Designing an antibody against a Streptomyces peptidase inhibitor

The binder covers a patch of beta strand, rich in tyrosines and other hydrophobic side chains, together with a short helix and polar loops around it. The target is a family I36 peptidase inhibitor from Streptomyces, possibly a single domain of the full protein, and the binder is an antibody Fv. None of these antibodies has been made or assayed, so every structure and binding effect is a prediction.

Target sequence: MKLKRKLASMALAGGLALTGLAATAPSAAADTPCPSGKLCLYKSTLYRELTFTTTSTAICYDLDRFGMGSWTNGVNSYRNNLPVKATMYLNTSTDWQDPDGYIYMYTINSGSFSSDTNYWKPEQHDLVVCTGSTKPWDKPPAW

Starting antibody: VH: EVQLVQSGAEVKKPGESLKISCKGSGYTFTKYLIGWVRQMPGKGLEWMGIIHPRSSVIRYSPSFQGQVTISADKSISTAYLQWSSLKASDTAMYYCARARSEDIGMTFWGQGTLVTVSS VL: DIQMTQSPSSLSASVGDRVTITCRASQSINDQLNWYQQKPGKAPKLLIYAASSLQSGVPSRFSGSGSGTDFTLTISSLQPEDFATYYCQQNVFLIYTFGQGTKVEVK

A model of the two together, with the target as the first chain:
């Protein structure tokens, strides 16, 4: 029900009626396009809840600072419209300069997308994304 | 000269516990992941789980979650696979393998540990 | 979980044949696909990583191709030592799933 949706548990306008429903249906977030030249990471499947974007091609970001690291179930869909890859790491160390504290997780190729990452879900916070060939230990992660 | 040396073959009875080992040498143990792979007689390769020895981050295959325990002792460069109560269906060859710290497969493998569980 | 399906499950071939084995992932894994060879009584050996990169010491008759969901291992001219079982494996997000294997047998 695309339409009068504070559902109440569900709902709608046309030939569908939701009489008797006490709670609003969950609002389905619309998908959000990923602009050309951006990496887009979404908190929900099907490109919903766009939470992180960047145009940068040579920087690392601590996704915890964007609500995607420790408390958000990570990244659930993505589109990479950057001209470069984006690489995901788990930071297991308090010393950001220590390469051995990072676990490689996944490479998001330029131009690739996924509507469902199968719940990339860190057991602990500190998911890091790096664009281009930048490594998390080259410089402090940006926000 | 990278080597993964596994503990010797085991013959066990159902219900017994077992802990097998995989000792890495010729490299910095904490820089690499260690995975465990089962191969039942005449069957294919099954990934069981993987450990990052430095941080103790572990991922299990869903088929093995709760069935085995993966651990490591980085002070002696050794990874472990452990059962609290063996079943006859645990009869298999068990390999450890080293994965690189980047997007690379399992480059070095142990020689395997044959586990036989029978009455 | 991501499932890996190999085809065929077995094949018969002669020395000198071109052999092609395919692997399909149930969802996109980009290039995170590895190929292994296993001979009876031996540990597996990595042949190809990152879909198409040849592991050091592996003969150039082996090649890998594909991206996303569909991947191929090719042996351009089969040699006697190439009769073995071949496995693909994805390694997305610390999950390492093997295909069921393809046995290459003497015709």
């Amino acid at each position: 029900m695309k339409l009068k949706r504070k559902l109440a548990s569900m709902a709608l306008a046309g030939g569908l009626a939701l009489t008797g429903l006490a709670a609003t249906a969950p609002s389905a977030a619309a998908d959000t396009p990923c602009p050309s030249g951006k990496l887009c990471l979404y908190k929900s499947t099907l490109y919903r809840e766009l939470t992180f974007t960047t145009t940068s091609t040579a920087i690392c970001y601590d996704l915890d600072r964007f609500g995607m690291g420790s408390w958000t179930n990570g990244v659930n869909s993505y589109r990479n419209n950057l001209p470069v890859k984006a690489t995901m790491y788990l930071n297991t160390s308090t010393d950001w300069q220590d390469p051995d504290g990072y676990i490689y997780m996944y490479t998001i190729n330029s131009g690739s997308f996924s509507s469902d990452t199968n719940y990339w879900k860190p057991e602990q916070h500190d998911l890091v994304v790096c664009t281009g060939s930048t490594k998390p230990w080259d410089k402090p992660p940006a926000w | 000269e990278v080597q993964l040396v596994q503990s010797g073959a085991e013959v066990k009875k159902p219900g017994e516990s077992l802990k097998i080992s995989c000792k890495g040498s010729g490299y910095t143990f904490t820089k690499y992941l260690i995975g465990w792979v089962r191969q039942m007689p005449g069957k294919g390769l099954e990934w069981m789980g993987i450990i990052h020895p430095r941080s103790s981050v572990i991922r299990y295959s869903p088929s093995f979650q709760g069935q085995v325990t993966i651990s490591a002792d980085k002070s002696i460069s050794t990874a472990y696979l452990q059962w609290s109560s063996l079943k006859a269906s645990d009869t298999a060859m068990y390999y450890c393998a080293r994965a690189r710290s980047e997007d690379i497969g399992m480059t070095f493998w142990g020689q395997g540990t044959l586990v036989t569980v029978s009455s | 979980d991501i499932q890996m399906t190999q085809s065929p499950s077995s094949l018969s071939a002669s020395v000198g044949d071109r052999v092609t084995i395919t692997c399909r992932a149930s969802q996109s894994i980009n290039d995170q696909l590895n190929w292994y060879q296993q001979k009876p009584g031996k540990a597996p050996k990595l042949l190809i990583y990152a879909a198409s990169s040849l592991q050091s010491g592996v003969p150039s008759r082996f090649s890998g191709s594909g991206s996303g969901t569909d991947f191929t291992l090719t042996i351009s001219s089969l040699q006697p030592e190439d009769f073995a079982t071949y496995y693909c494996q994805q390694n997305v997000f610390l999950i390492y799933t093997f295909g069921q294997g393809t046995k290459v047998e003497v015709k």

Numbering runs sequentially along each chain and follows no antibody scheme. Residues marked heavy-chain or light-chain belong to the binder, and all others to the target. Each mutant is built from, and compared with, the best design so far, called the parent.

What happens with heavy-chain S55D in CDR-H2 and light-chain N91A in CDR-L3?

Result: The mutant is strongly disfavored by the calculation. In the parent, heavy-chain S55 rests against T92 and light-chain N91 grazes M105. The mutant has no reliable placement, so whether the added charge or the lost amide matters more is unknown.

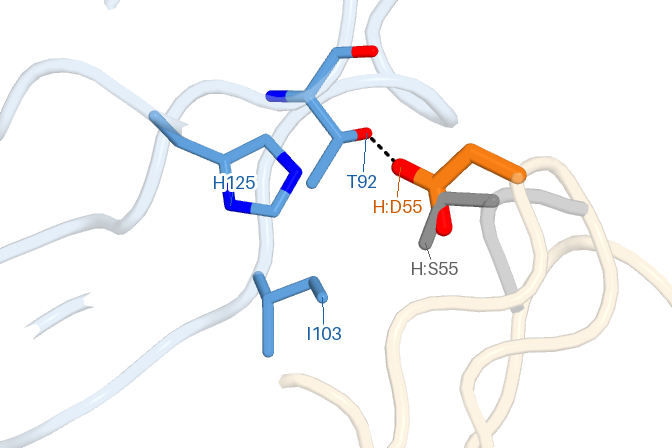
Heavy-chain S55D with target T92, I103 and H125; in all close-ups the old side chain is gray, the new one orange and the target's residues blue. Dashes in these pictures mark polar contacts in a single prediction; the text follows the consensus of the predictions, so the two can differ.

How do heavy-chain H52W and R59Y in CDR-H2 fare with heavy-chain D103F in CDR-H3?

Result: This is a much poorer predicted binder, with no dependable structure. Heavy-chain H52 normally hydrogen bonds to the D100 backbone and lies against I103, heavy-chain R59 brushes L90 and E123, and heavy-chain D103 meets Y104. Bulky aromatics may not fit these polar positions.

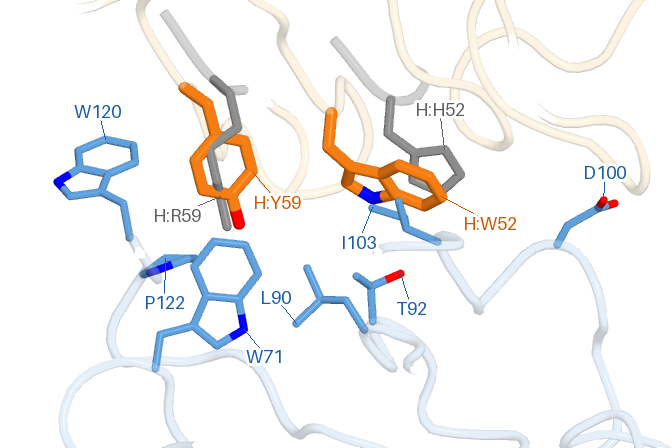
Heavy-chain R59Y and H52W with target L90, D100, I103 and W120.

What about light-chain S28L and I29V in CDR-L1, with light-chain F93I in CDR-L3?

Result: The combination is computed to be unfavorable. Isoleucine at light-chain 93 keeps the phenylalanine's backbone bond to M105 and its contacts with M105, Y106 and W120. Light-chain positions 28 and 29 lose their faint contact with Y106, however, and light-chain N30 stops leaning on it. A looser hold on that tyrosine may be the cost.

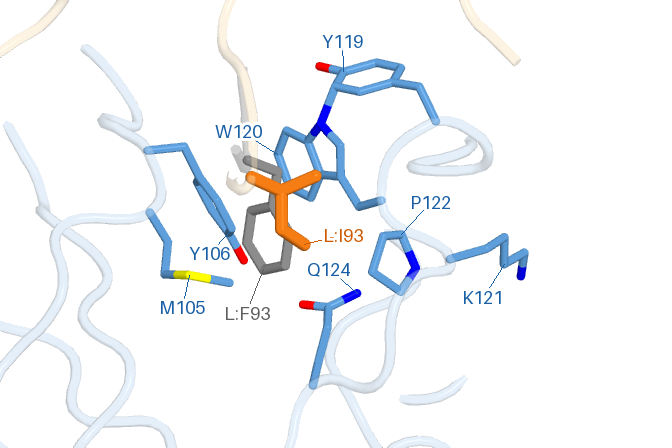
Light-chain F93I with target M105, Y106 and W120.

What follows from heavy-chain S55P in CDR-H2 and light-chain V92A in CDR-L3?

Result: The pair is predicted to be very damaging, and no trustworthy complex emerges. Proline could distort the loop beside T92, while alanine offers less surface to Y106 than valine does.

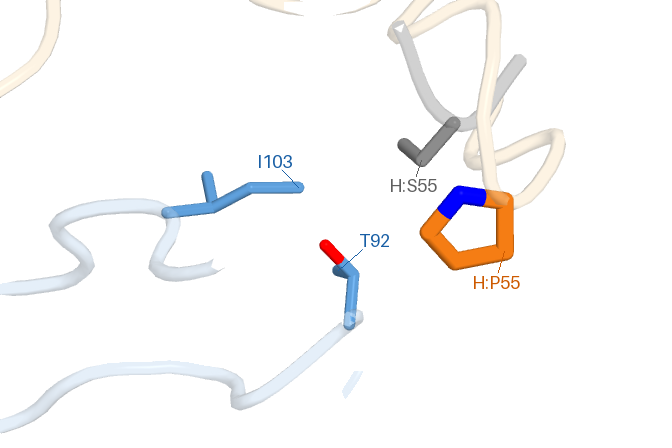
Heavy-chain S55P with target T92 and I103.

What is the effect of heavy-chain D103E in CDR-H3 with light-chain Q32N in CDR-L1?

Result: The mutant is a better predicted binder and becomes the parent. The longer glutamate stays against Y104 and adds a hydrogen bond to T107. The shorter asparagine gives up glutamine's bond to the T107 backbone but still bonds to Y104 and touches Y106. Light-chain N30 gains a bond to the N109 backbone, while heavy-chain E102 loses its salt bridge to K135. The polar groups may simply fit the strand better.

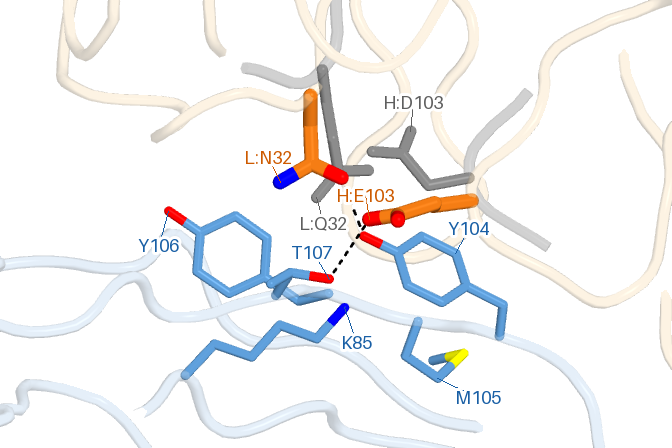
Light-chain Q32N and heavy-chain D103E with target Y104, Y106 and T107.

How does heavy-chain R54K in CDR-H2 do alongside light-chain N30K and F93Y?

Result: The calculation heavily disfavors them and finds no credible pose. In the parent, heavy-chain R54 pairs with D98, light-chain N30 bonds to Y78, Y106, S112 and the N109 backbone, and light-chain F93 sits among M88, M105, Y106 and Y119. Lysine probably cannot replace an amide that both donates and accepts hydrogen bonds, though the other substitutions may also contribute.

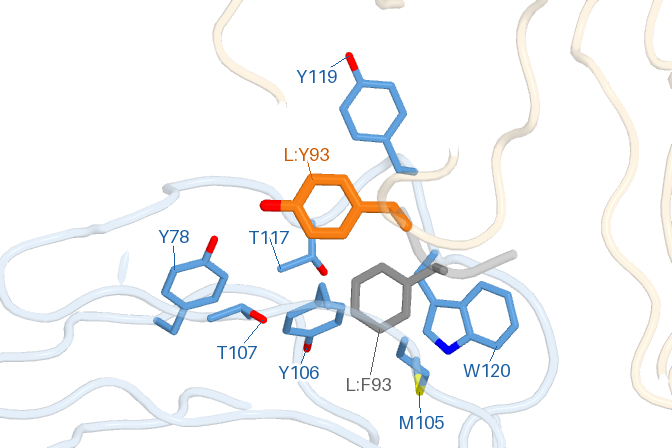
Light-chain F93Y with target M105, Y106 and Y119.

What comes of heavy-chain S101D in CDR-H3 with light-chain N30H and F93T?

Result: Predicted binding is far poorer. The antibody shifts, and heavy-chain 101 loses its backbone bond to Y104. Histidine retains only Y78 among the asparagine's hydrogen-bond partners, and the smaller threonine no longer reaches M88. The damage appears to be spread over both chains.

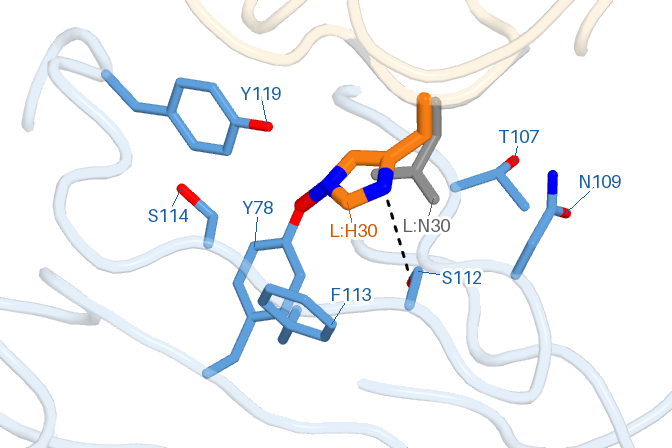
Light-chain N30H with target Y78, N109 and S112.

What happens with heavy-chain I58V in CDR-H2 and light-chain F93K?

Result: This mutant is computed to be highly unfavorable and cannot be placed with confidence. Heavy-chain I58 only skims W120, so the likelier cause is a charged lysine in the hydrophobic site around M105.

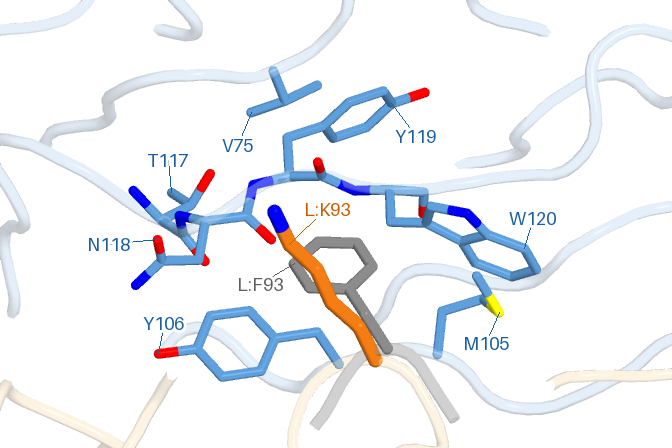
Light-chain F93K, laid onto the parent's pose, with target M105, Y106 and Y119.

How do heavy-chain S101I, E103D and I104L, all in CDR-H3, fare?

Result: They are favored by the calculation and carried forward. Isoleucine at heavy-chain 101 keeps the backbone bond to Y104 and adds contact with D100 and I103. Leucine at heavy-chain 104 settles against Y104, where the old isoleucine had no steady partner. Heavy-chain K31 gains a salt bridge to D100, and heavy-chain R54 a bond to its backbone. The restored aspartate at heavy-chain 103 gives up the T107 bond, so the benefit plausibly comes from better hydrophobic packing.

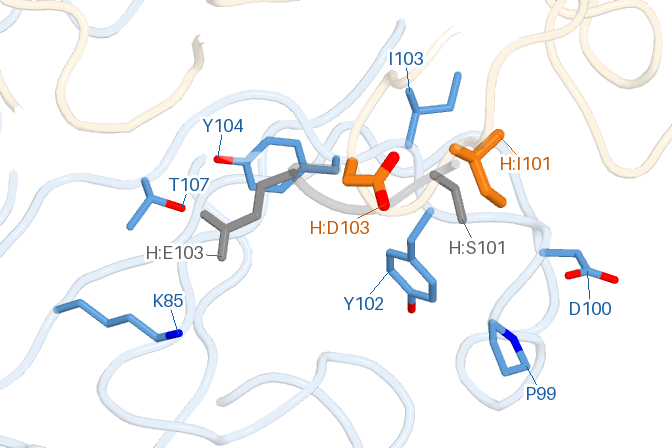
Heavy-chain S101I and E103D with target D100, I103, Y104 and T107.

What about heavy-chain R54Y and V57M in CDR-H2, with light-chain Q27N in CDR-L1?

Result: The set is predicted to be tolerated, with no clear gain, and the parent stays. Tyrosine trades the D98 salt bridge for a hydrogen bond and lies against D100 and G101. Methionine covers L90 as valine does, and asparagine keeps the bond to the D116 backbone but loses that to N118. The salt bridge thus seems replaceable, at least in this combination.

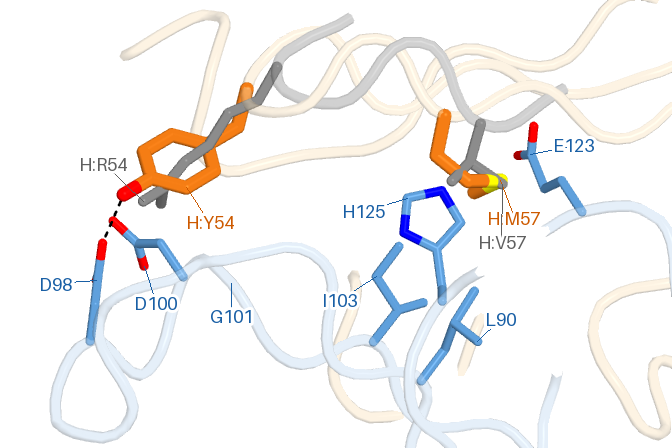
Heavy-chain R54Y and V57M with target L90, D98, D100 and G101.

What follows from heavy-chain D103R and light-chain S28Y?

Result: The calculation goes strongly against this pair. Arginine gains a hydrogen bond to Y104, but light-chain 28 loses its backbone bond to Y106, and the tyrosine merely grazes its surroundings. Heavy-chain I101 also leaves I103, and light-chain N30 leaves T107. The larger side chains may unseat neighboring contacts.

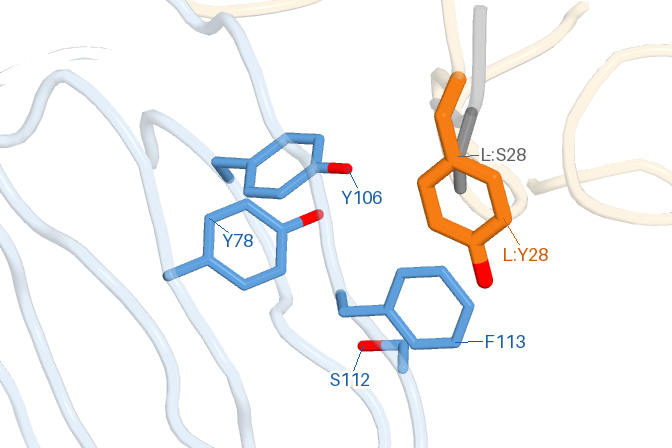
Light-chain S28Y with target Y78, Y106, S112 and F113.

What is the effect of light-chain F93Y and L94Y together in CDR-L3?

Result: A far poorer predicted binder emerges, without a reliable pose. In the parent both positions press on M105, and light-chain L94 also meets I103. Added bulk and hydroxyl groups may suit this nonpolar surface badly.

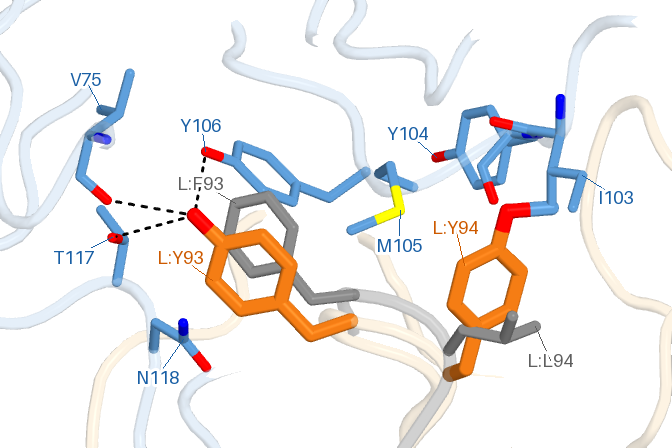
Light-chain F93Y and L94Y with target I103, M105 and Y106.

How does light-chain F93Y do with heavy-chain L33N in CDR-H1 and heavy-chain R54E?

Result: These substitutions are predicted to be severely damaging. The pose moves, asparagine all but loses leucine's contact with I103, and glutamate puts a negative charge near D98, which probably repels it. The tyrosine keeps the M105 backbone bond but no longer packs against M88, M105 or Y119.

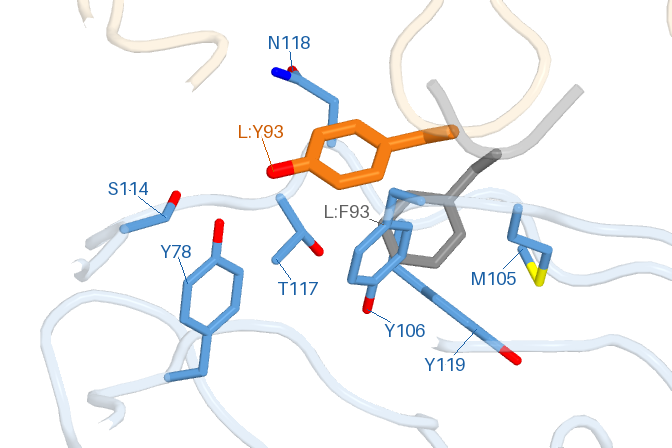
Light-chain F93Y with target M105, Y106, T117 and Y119.

What comes of light-chain Q27Y, N32V and F93I?

Result: The mutant is sharply disfavored by the calculation. Tyrosine touches Y119 but drops glutamine's bonds to D116 and N118. Valine still meets Y104 but lacks the amide that bonds to it and to the M105 backbone. Isoleucine loses M88 and Y119, and light-chain N30 lets go of Y106. Nonpolar contact seems a poor exchange for these hydrogen bonds.

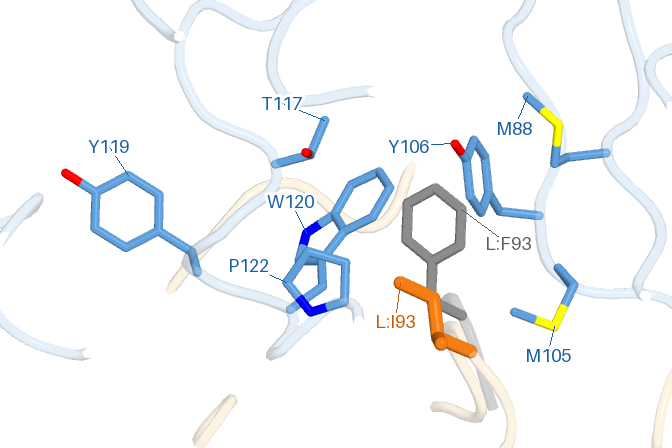
Light-chain F93I with target M88, M105, Y106 and W120.

What happens with heavy-chain L104H and light-chain F93I?

Result: The pair is computed to be very unfavorable. Histidine stays on Y104 and adds a bond to its backbone, but isoleucine touches M105 and W120 while missing M88, Y106 and Y119. Heavy-chain K31, R54 and I101 each lose an interaction with D100. The new bond apparently cannot offset these losses.

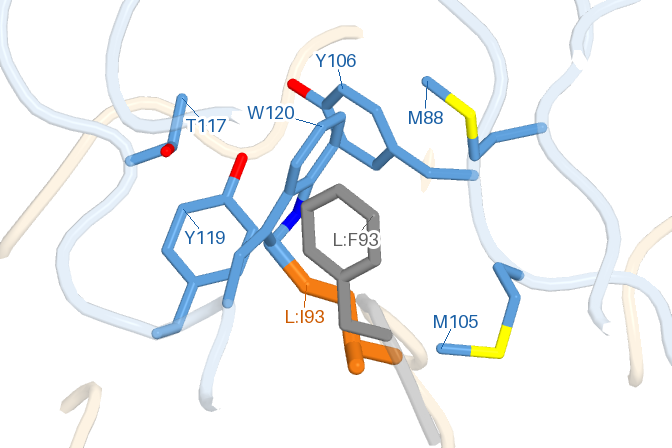
Light-chain F93I with target M88, M105, Y106 and W120.

How do heavy-chain L33I and V57Q fare with light-chain F93L?

Result: The mutant is a much poorer predicted binder and has no convincing placement. The original residues cover I103, L90 and the M105 site, respectively. Altered shape or the polar glutamine could disturb that fit, but the cause is unresolved.

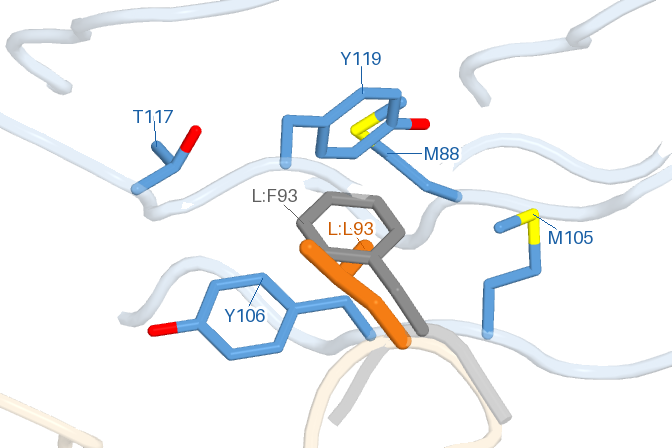
Light-chain F93L with target M88, M105, Y106 and Y119.

What about light-chain Q27Y with light-chain V92Y?

Result: The calculation disfavors this mutant. Tyrosine at light-chain 27 rests on T117 in place of bonding to D116 and N118, while that at light-chain 92 meets Y106 as valine does. Light-chain N30 loses its hold on Y106 and a bond to N109, perhaps through crowding.

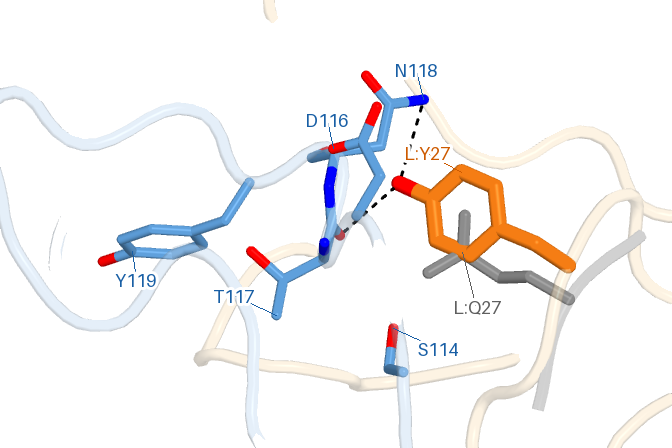
Light-chain Q27Y with target D116, T117 and N118.

The best design overall carries light-chain Q32N and heavy-chain S101I and I104L, with heavy-chain 103 back at its original aspartate. It is a far better predicted binder than the starting antibody, and its interface is modelled with confidence.

Final antibody: VH: EVQLVQSGAEVKKPGESLKISCKGSGYTFTKYLIGWVRQMPGKGLEWMGIIHPRSSVIRYSPSFQGQVTISADKSISTAYLQWSSLKASDTAMYYCARARIEDLGMTFWGQGTLVTVSS VL: DIQMTQSPSSLSASVGDRVTITCRASQSINDNLNWYQQKPGKAPKLLIYAASSLQSGVPSRFSGSGSGTDFTLTISSLQPEDFATYYCQQNVFLIYTFGQGTKVEVK

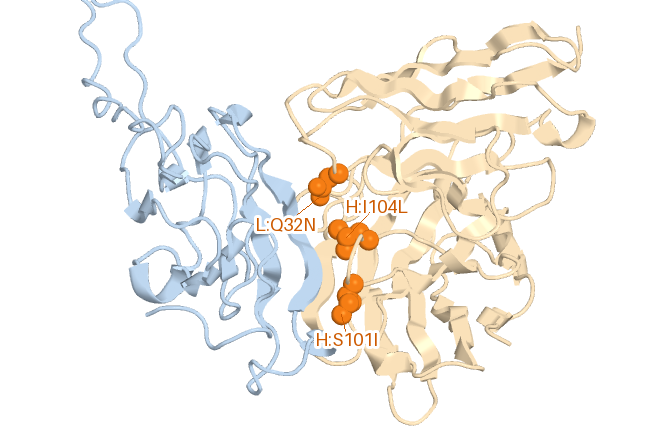
The whole final complex, with the target pale blue, the binder pale orange and the side chains that differ from the start as orange spheres.

The predictions favor a binder that holds the strand from I103 to T107, with backbone hydrogen bonds from heavy-chain 101 to Y104 and from light-chain 93 to M105. Around these they favor hydrophobic side chains: leucine at heavy-chain 33 and light-chain 94, isoleucine at heavy-chain 101, leucine at heavy-chain 104, valine at light-chain 92 and phenylalanine at light-chain 93. Every mutant lacking that phenylalanine scores below its parent, although it is never changed alone.

The polar rim is predicted to suit amides, with asparagine at light-chain 30 and 32 and glutamine or asparagine at light-chain 27. Acidic D98 and D100 suit lysine at heavy-chain 31 and arginine, or a hydrogen-bonding tyrosine, at heavy-chain 54. With the caution that substitutions always come in groups, the calculations argue against negative charge near those aspartates, polar or charged groups in the M105 site, and bulky replacements in CDR-L1.